The starting design is a 63-residue minibinder that lays a strand along a sheet edge of ribonuclease HI from Roseobacteraceae and rests a helix against the neighbouring helices. The structures and all effects on binding are model predictions, untested by any assay.

Target: MTYIVINADGACLGNPGPGGYAASVSRSSGGIETKRSIQKGAIHATTNNRMELLAAIAALQCIKRDEAAPITVRSDSQYLIKGMNEWLPRWRSDNWRGASGMLIKNDDLWRRLVDLSKGLQIVWEWIKGHSGDQGNEEVDALASEQAQSALAALNSNRTKG

Starting design: QEYKSVFSSSISSSLKKLLKENGIVSFEFENDDDDDDDDDWVNDNDDFASFIIEILKSFKRRQ

Backbone model:
């Protein structure tokens, strides 16, 4: 059986502040990983929730549109997981506006997630962070490293400037 | 210790410049099987970079 597992995580040092995202994309067949990709990046000024969403976007943007394999996206972000599993149908039907009539927070990222998810068989699975899950721990470390890199870059620019 | 912006080599130079101007530090793809005839993963890196620029600009406007 062929399947895809995505682990995604974001980190941010402040809110807003320097942040990072990371995702792993793993394809397995017959219980053996056959392919793997790491997607990661660092941003000077962002939020944790934006990095959590961006990690999932980065993973999904490398999936072909007609991918037939079932996909599991795993994250310790309740925001991402509840958004995709619980809130999204209403947001789409309400034209991306909340009860106040204003656009929902991070609508730019949510719209991209919906677009990238179109036609795919995705299960969105919450994982408790810091629970010994190897896939989650890997992307947590990578996202944290990216956030620290962004912090270091900001401090370097300040001393030059 | 040097601080470097790290970008995928497949991204156009104009997009790399815009990414730096809009506050990205690094932007990386690492594939296990590298480079060859692997059609399992899509590599439309310019589209993703353009999206990143868009959300960075949007975030600035919302501040």

Binder residues 23 to 32 pair through their backbone with the target between R36 and H44. An aspartate-rich loop leads to binder W41, which lies among target V25, R27, K35 and C62. The binder's helix then sets F48, F51, I52 and I55 against a hydrophobic surface formed by target L54, I57, A58 and L109. Below, residues belong to the binder unless marked as the target's.

The first variant is F27L + E30I + F59W. Strand residue F27 only grazes the target, E30 pairs with the backbone of target I38, and helix residue F59 lies against target P16, A45, T46, T47 and R50. The modelled interface improves, and this becomes the parent sequence. L27 reaches target Y21, I30 adds side-chain packing on target I38, and W59 occupies much the same site as before. Added nonpolar contact probably helps, though no single change can be credited.

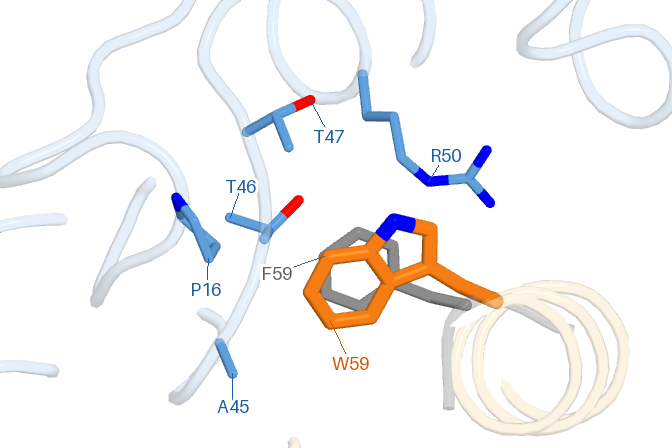
F59W beside target P16, A45, T46, T47 and R50, with the old side chain gray, the new one orange and target residues blue. Here and below, any dashes link polar atoms that lie close in one sampled model; the text goes by what most predictions agree on, which may be fewer bonds.

E28Q + V42A alters a strand residue lying on target K40 and a loop residue touching target C62, I63 and K64. Predicted affinity is essentially unchanged. Both keep their backbone hydrogen bonds, which may matter more here than the charge or the lost contact with target I63.

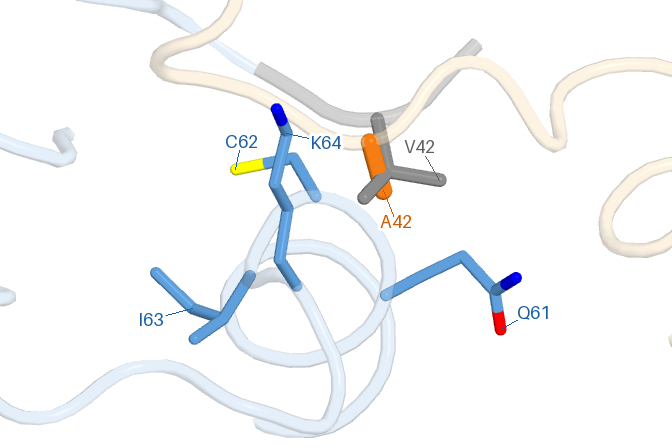
V42A with target Q61, C62, I63 and K64.

In G23V + D40E, the loop glycine bonds to the backbone of target H44, and D40 forms a salt bridge with target K35. The changes are expected to reduce affinity sharply. V23 retains its bond, but the salt bridge goes, as does packing by I24 and F29. Valine may strain a backbone shape that suits glycine.

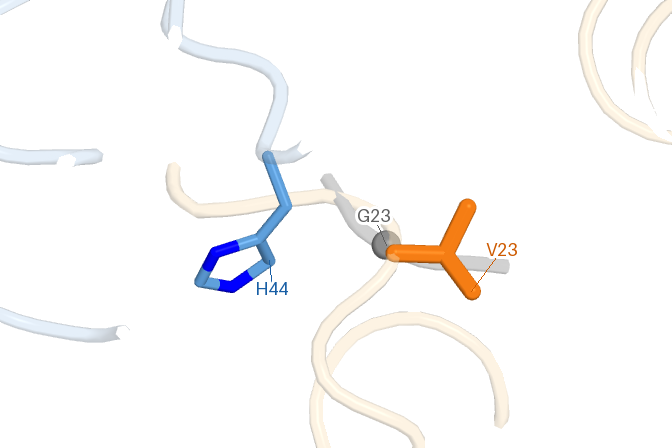
G23V with target H44.

D39G + F51D replaces a loop residue resting on target R27 and a helix residue packed against target I57, L109 and R112. The modelled interface deteriorates. G39 makes little contact, and D51 keeps only a salt bridge with target R112, probably a poor exchange for covering hydrophobic side chains.

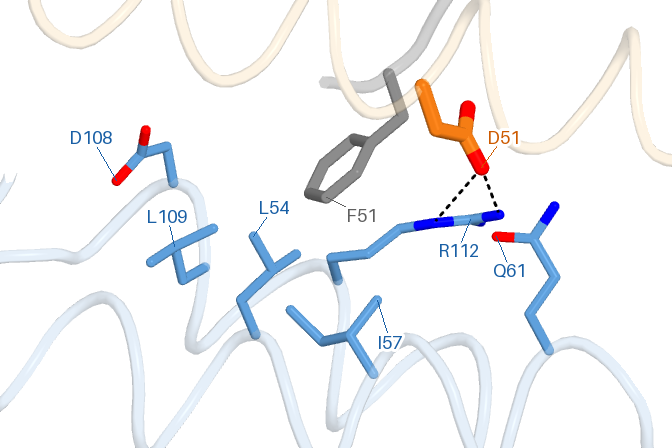
F51D with target L54, I57, L109 and R112.

I55F + W59Y changes two helix residues, the first packed on target D108 and L109, the second on target P16, A45, T46 and R50. Affinity is expected to fall. F55 gains contact with target I43 and L54, but Y59 retains only target R50. The larger ring at 55 may crowd the helix, or tyrosine may fit its site poorly.

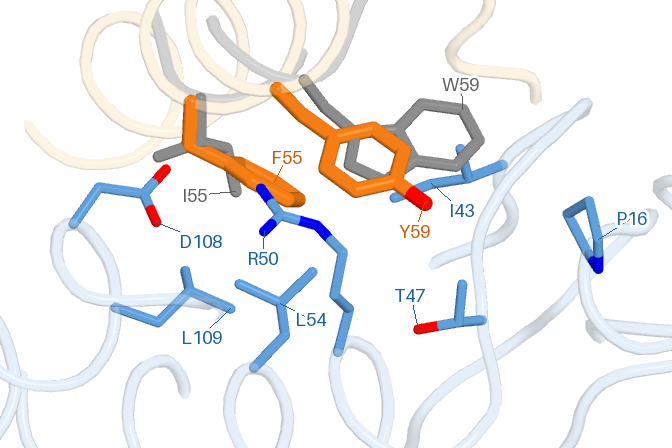
I55F and W59Y with target P16, I43, R50, L54 and L109.

L27F + D39G alters the residues touching target Y21 and R27, respectively. The modelled interface deteriorates. Neither replacement holds its predecessor's contact, and either loss could be responsible.

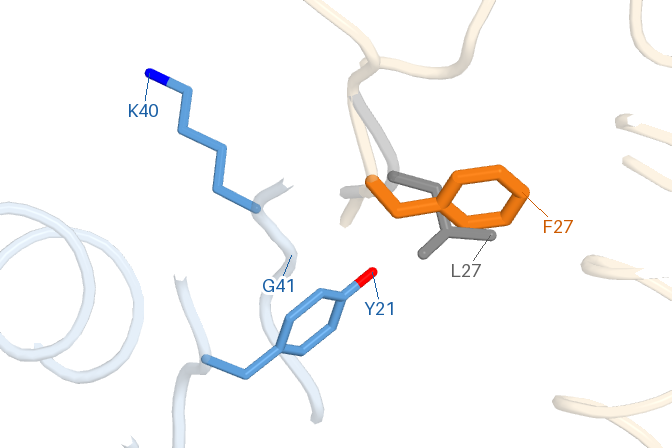
L27F with target Y21, K40 and G41.

E2I + F29T + W59F involves a salt bridge to target K160, strand packing on target Q39, and the tryptophan beside target P16. The modelled interface is about as good as the parent's. I2 has no stable contact, T29 hydrogen-bonds to target Q39, and F59 covers the tryptophan's site. Phenylalanine thus appears adequate at 59.

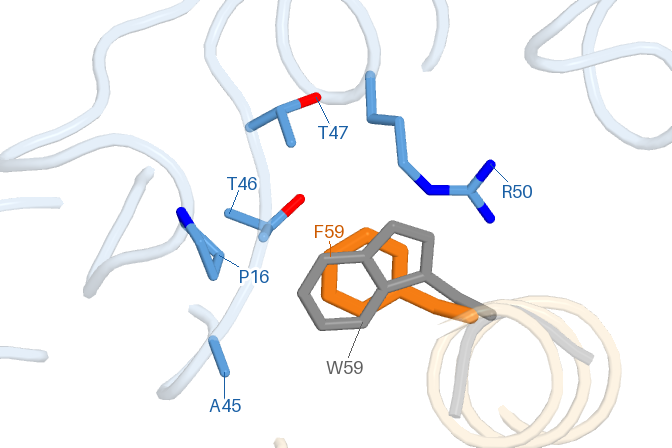
W59F with target P16, A45, T46, T47 and R50.

L27Y + F51L replaces the leucine on target Y21 and the ring on target I57, L109 and R112. A large reduction in affinity is expected. Y27 scarcely meets the target, and L51 touches only target R112. Hydrophobicity alone may be insufficient at 51, since leucine no longer reaches the nonpolar partners.

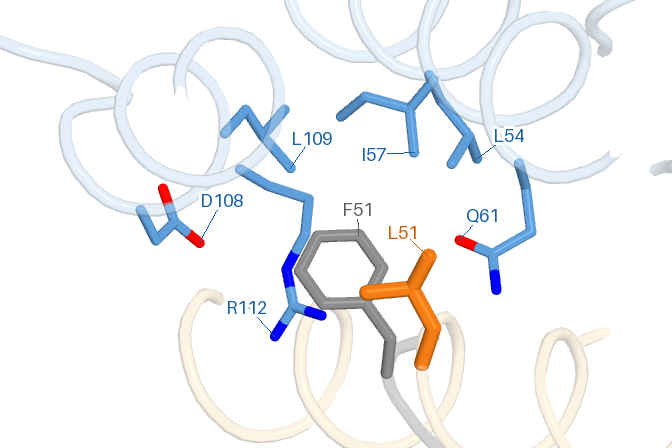
F51L with target L54, I57, L109 and R112.

In E28Y + F48D + L56K, the original residues contact target K40; target L54, A58 and Q61; and target I43, respectively. The modelled interface deteriorates severely, and the binder shifts position. Y28 adds contact with target Q146 and K56 bonds to the backbone of target A45, but D48 retains only target Q61. Replacing hydrophobic helix residues with charges is a likely cause.

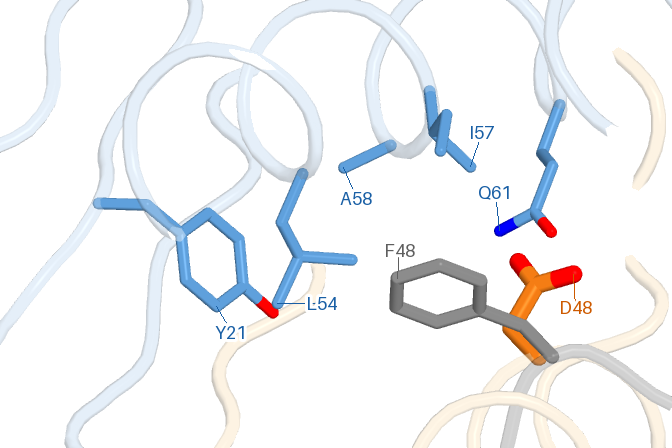
F48D with target L54, A58 and Q61.

S26W + D34S + W59Y changes a strand serine hydrogen-bonded to target A42 and Q146, a loop residue without stable contacts, and the tryptophan on target P16 and A45. This is expected to reduce affinity. W26 spreads onto target Q146 and S149, and S34 remains free. Y59 again misses target P16 and A45, a plausible weakness shared by both variants carrying it.

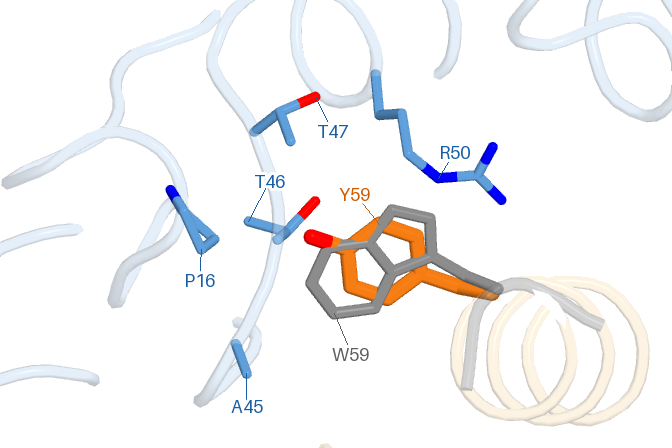
W59Y with target P16, A45, T46, T47 and R50.

D38S + F51R + R62Y covers an unengaged loop aspartate, the ring on target I57 and L109, and a helix arginine paired with target D107. The modelled interface deteriorates greatly. S38 contributes little, Y62 loses the salt bridge, and R51 leaves the hydrophobic partners while sitting near target R112. Lost packing and charge repulsion probably compound each other.

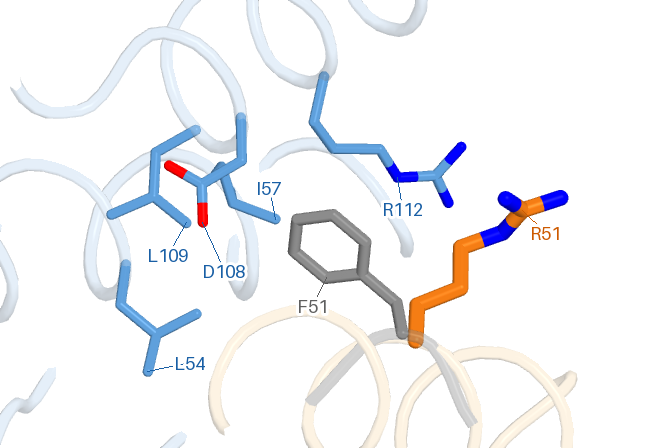
F51R with target I57, L109 and R112.

L27A + D39S shortens the leucine on target Y21 and replaces the aspartate on target R27. Affinity is expected to decline. A27 hardly reaches the target, S39 makes a backbone hydrogen bond with target K64, and I30 loses its packing. With positions 27 and 39 changed together again, their effects remain entangled.

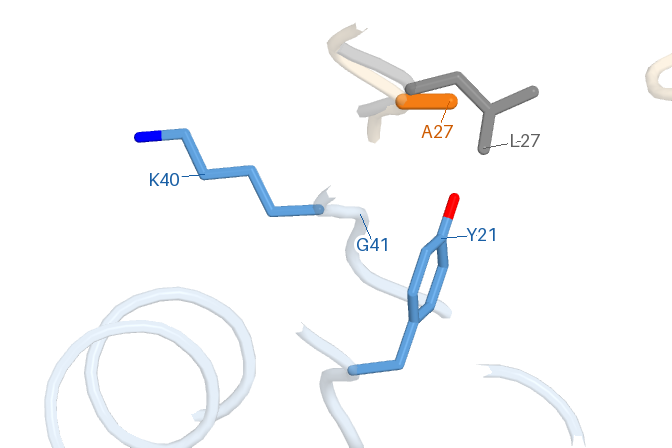
L27A with target Y21, K40 and G41.

D35K + D40R reverses two loop charges, of which D35 brushes target K35 and D40 forms a salt bridge with it. The modelled interface holds steady. Neither new residue engages appreciably, but D39 now pairs with target R27 and K35, suggesting that the loop's aspartates can substitute for one another.

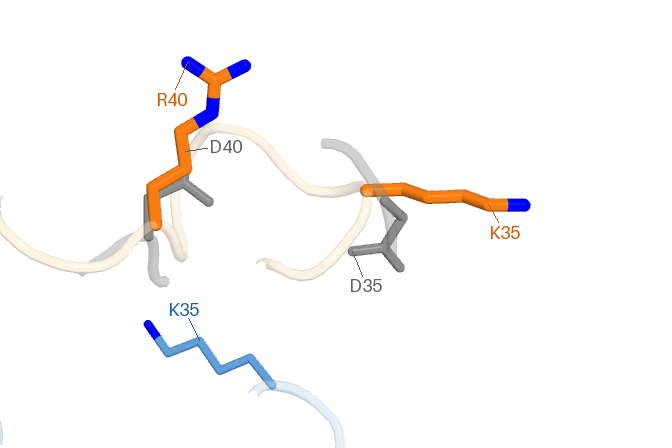
D40R and D35K with target K35.

E2K + F29T alters the glutamate paired with target K160 and the ring on target Q39. No appreciable change in affinity is expected. K2 makes no lasting contact, while T29 again hydrogen-bonds to target Q39. The terminal salt bridge appears dispensable.

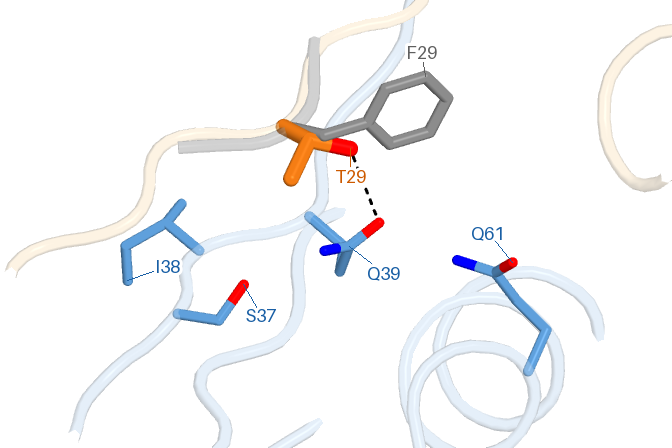
F29T with target S37, I38, Q39 and Q61.

S26A + L56T replaces the serine bonded to target A42 and Q146 and the helix leucine on target I43. The pair is expected to enhance affinity and is carried forward in the parent sequence. A26 keeps only the backbone pairing with target A42, and T56 lies almost clear of target I43. Since contacts are lost, they do not explain the gain.

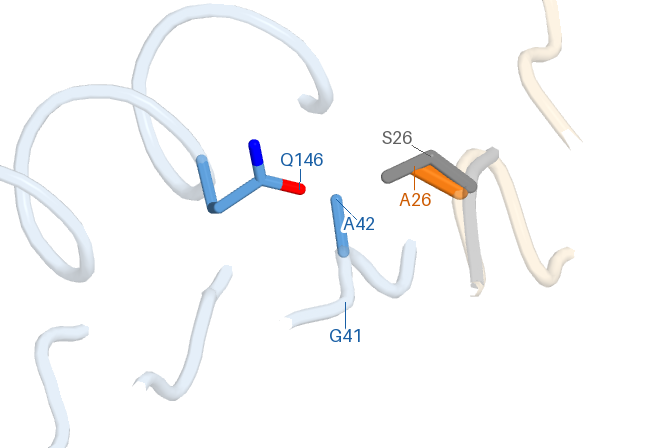
S26A with target G41, A42 and Q146.

L27I + D37E + I52V changes a leucine that now only skims target Y21, a loop residue on target K35, and a helix residue on target L54. Predicted affinity stays level. I27 remains marginal, E37 disengages, and V52 still meets target L54, so these conservative changes seem to spare the main packing.

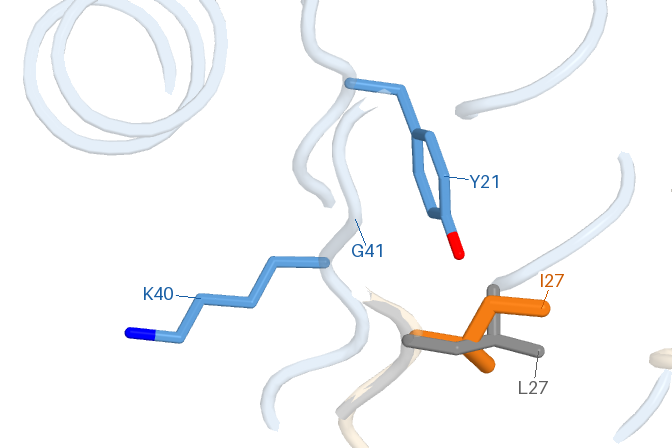
L27I with target Y21, K40 and G41.

A26I + W59Q replaces the alanine paired with target A42 and the ring spanning target P16, A45, T46, T47 and R50. The modelled interface deteriorates markedly. I26 packs on target G41 and A42, while Q59 keeps only target R50, to which it hydrogen-bonds. Lost aromatic coverage is a likely cause, although bulk at 26 may contribute.

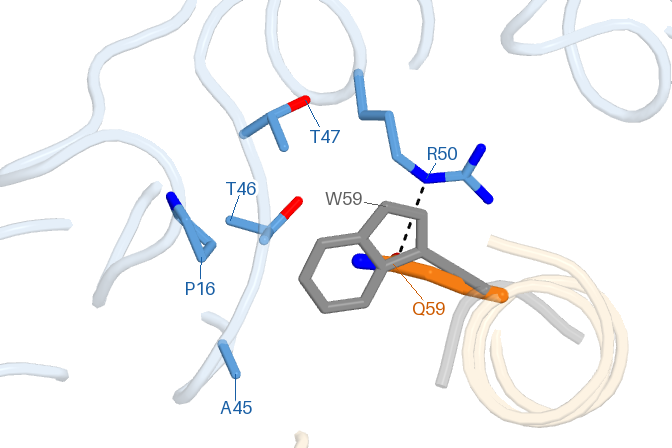
W59Q with target P16, A45, T46, T47 and R50.

A26S + W41F + F51Y alters the same alanine, the loop tryptophan among target V25, R27, K35 and C62, and the ring on target I57, L109 and R112. Affinity is expected to remain similar. S26 regains its bond to target Q146, F41 keeps most of the tryptophan's contacts, and Y51 preserves the packing while bonding to the backbone of target D108. Retaining aromatic rings at 41 and 51 probably explains the tolerance.

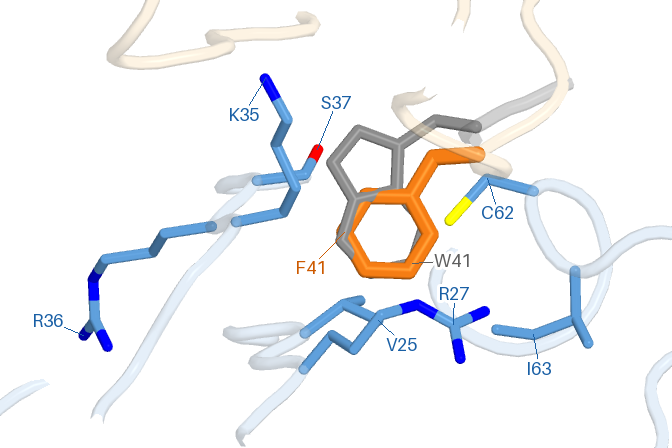
W41F with target V25, R27, K35, R36, S37, C62 and I63.

The best design carries S26A + F27L + E30I + L56T + F59W. Its interface is modelled with confidence and is greatly improved over the start.

Final design: QEYKSVFSSSISSSLKKLLKENGIVALEFINDDDDDDDDDWVNDNDDFASFIIEITKSWKRRQ

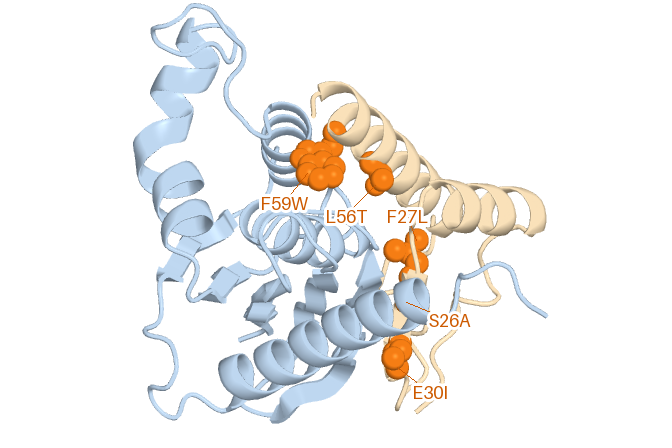
The final complex, with the target pale blue, the binder pale orange and side chains that differ from the start as orange spheres.

For this target, the predictions favor a strand paired with the edge from target R36 to H44, with glycine at 23, alanine or serine at 26, leucine or isoleucine at 27, and possibly a hydrophobic residue at 30. They favor an aromatic ring at 41 and an acidic loop near target R27 and K35. Individual loop charges seem exchangeable, although every variant lacking D39 fares worse.

On the helix, the favored pattern is phenylalanine at 48, aliphatic residues at 52 and 55, phenylalanine or tyrosine at 51 to reach target I57 and L109, and tryptophan or phenylalanine at 59 to cover target P16 and A45. D47 and R62 supply flanking salt bridges with target R112 and D107. Because the changes come in groups, the warnings are inferences, but the predictions argue against charges at 48, 51 or 56, leucine at 51, tyrosine or glutamine at 59, aromatic rings at 27 or 55, and added bulk at 23 or 26.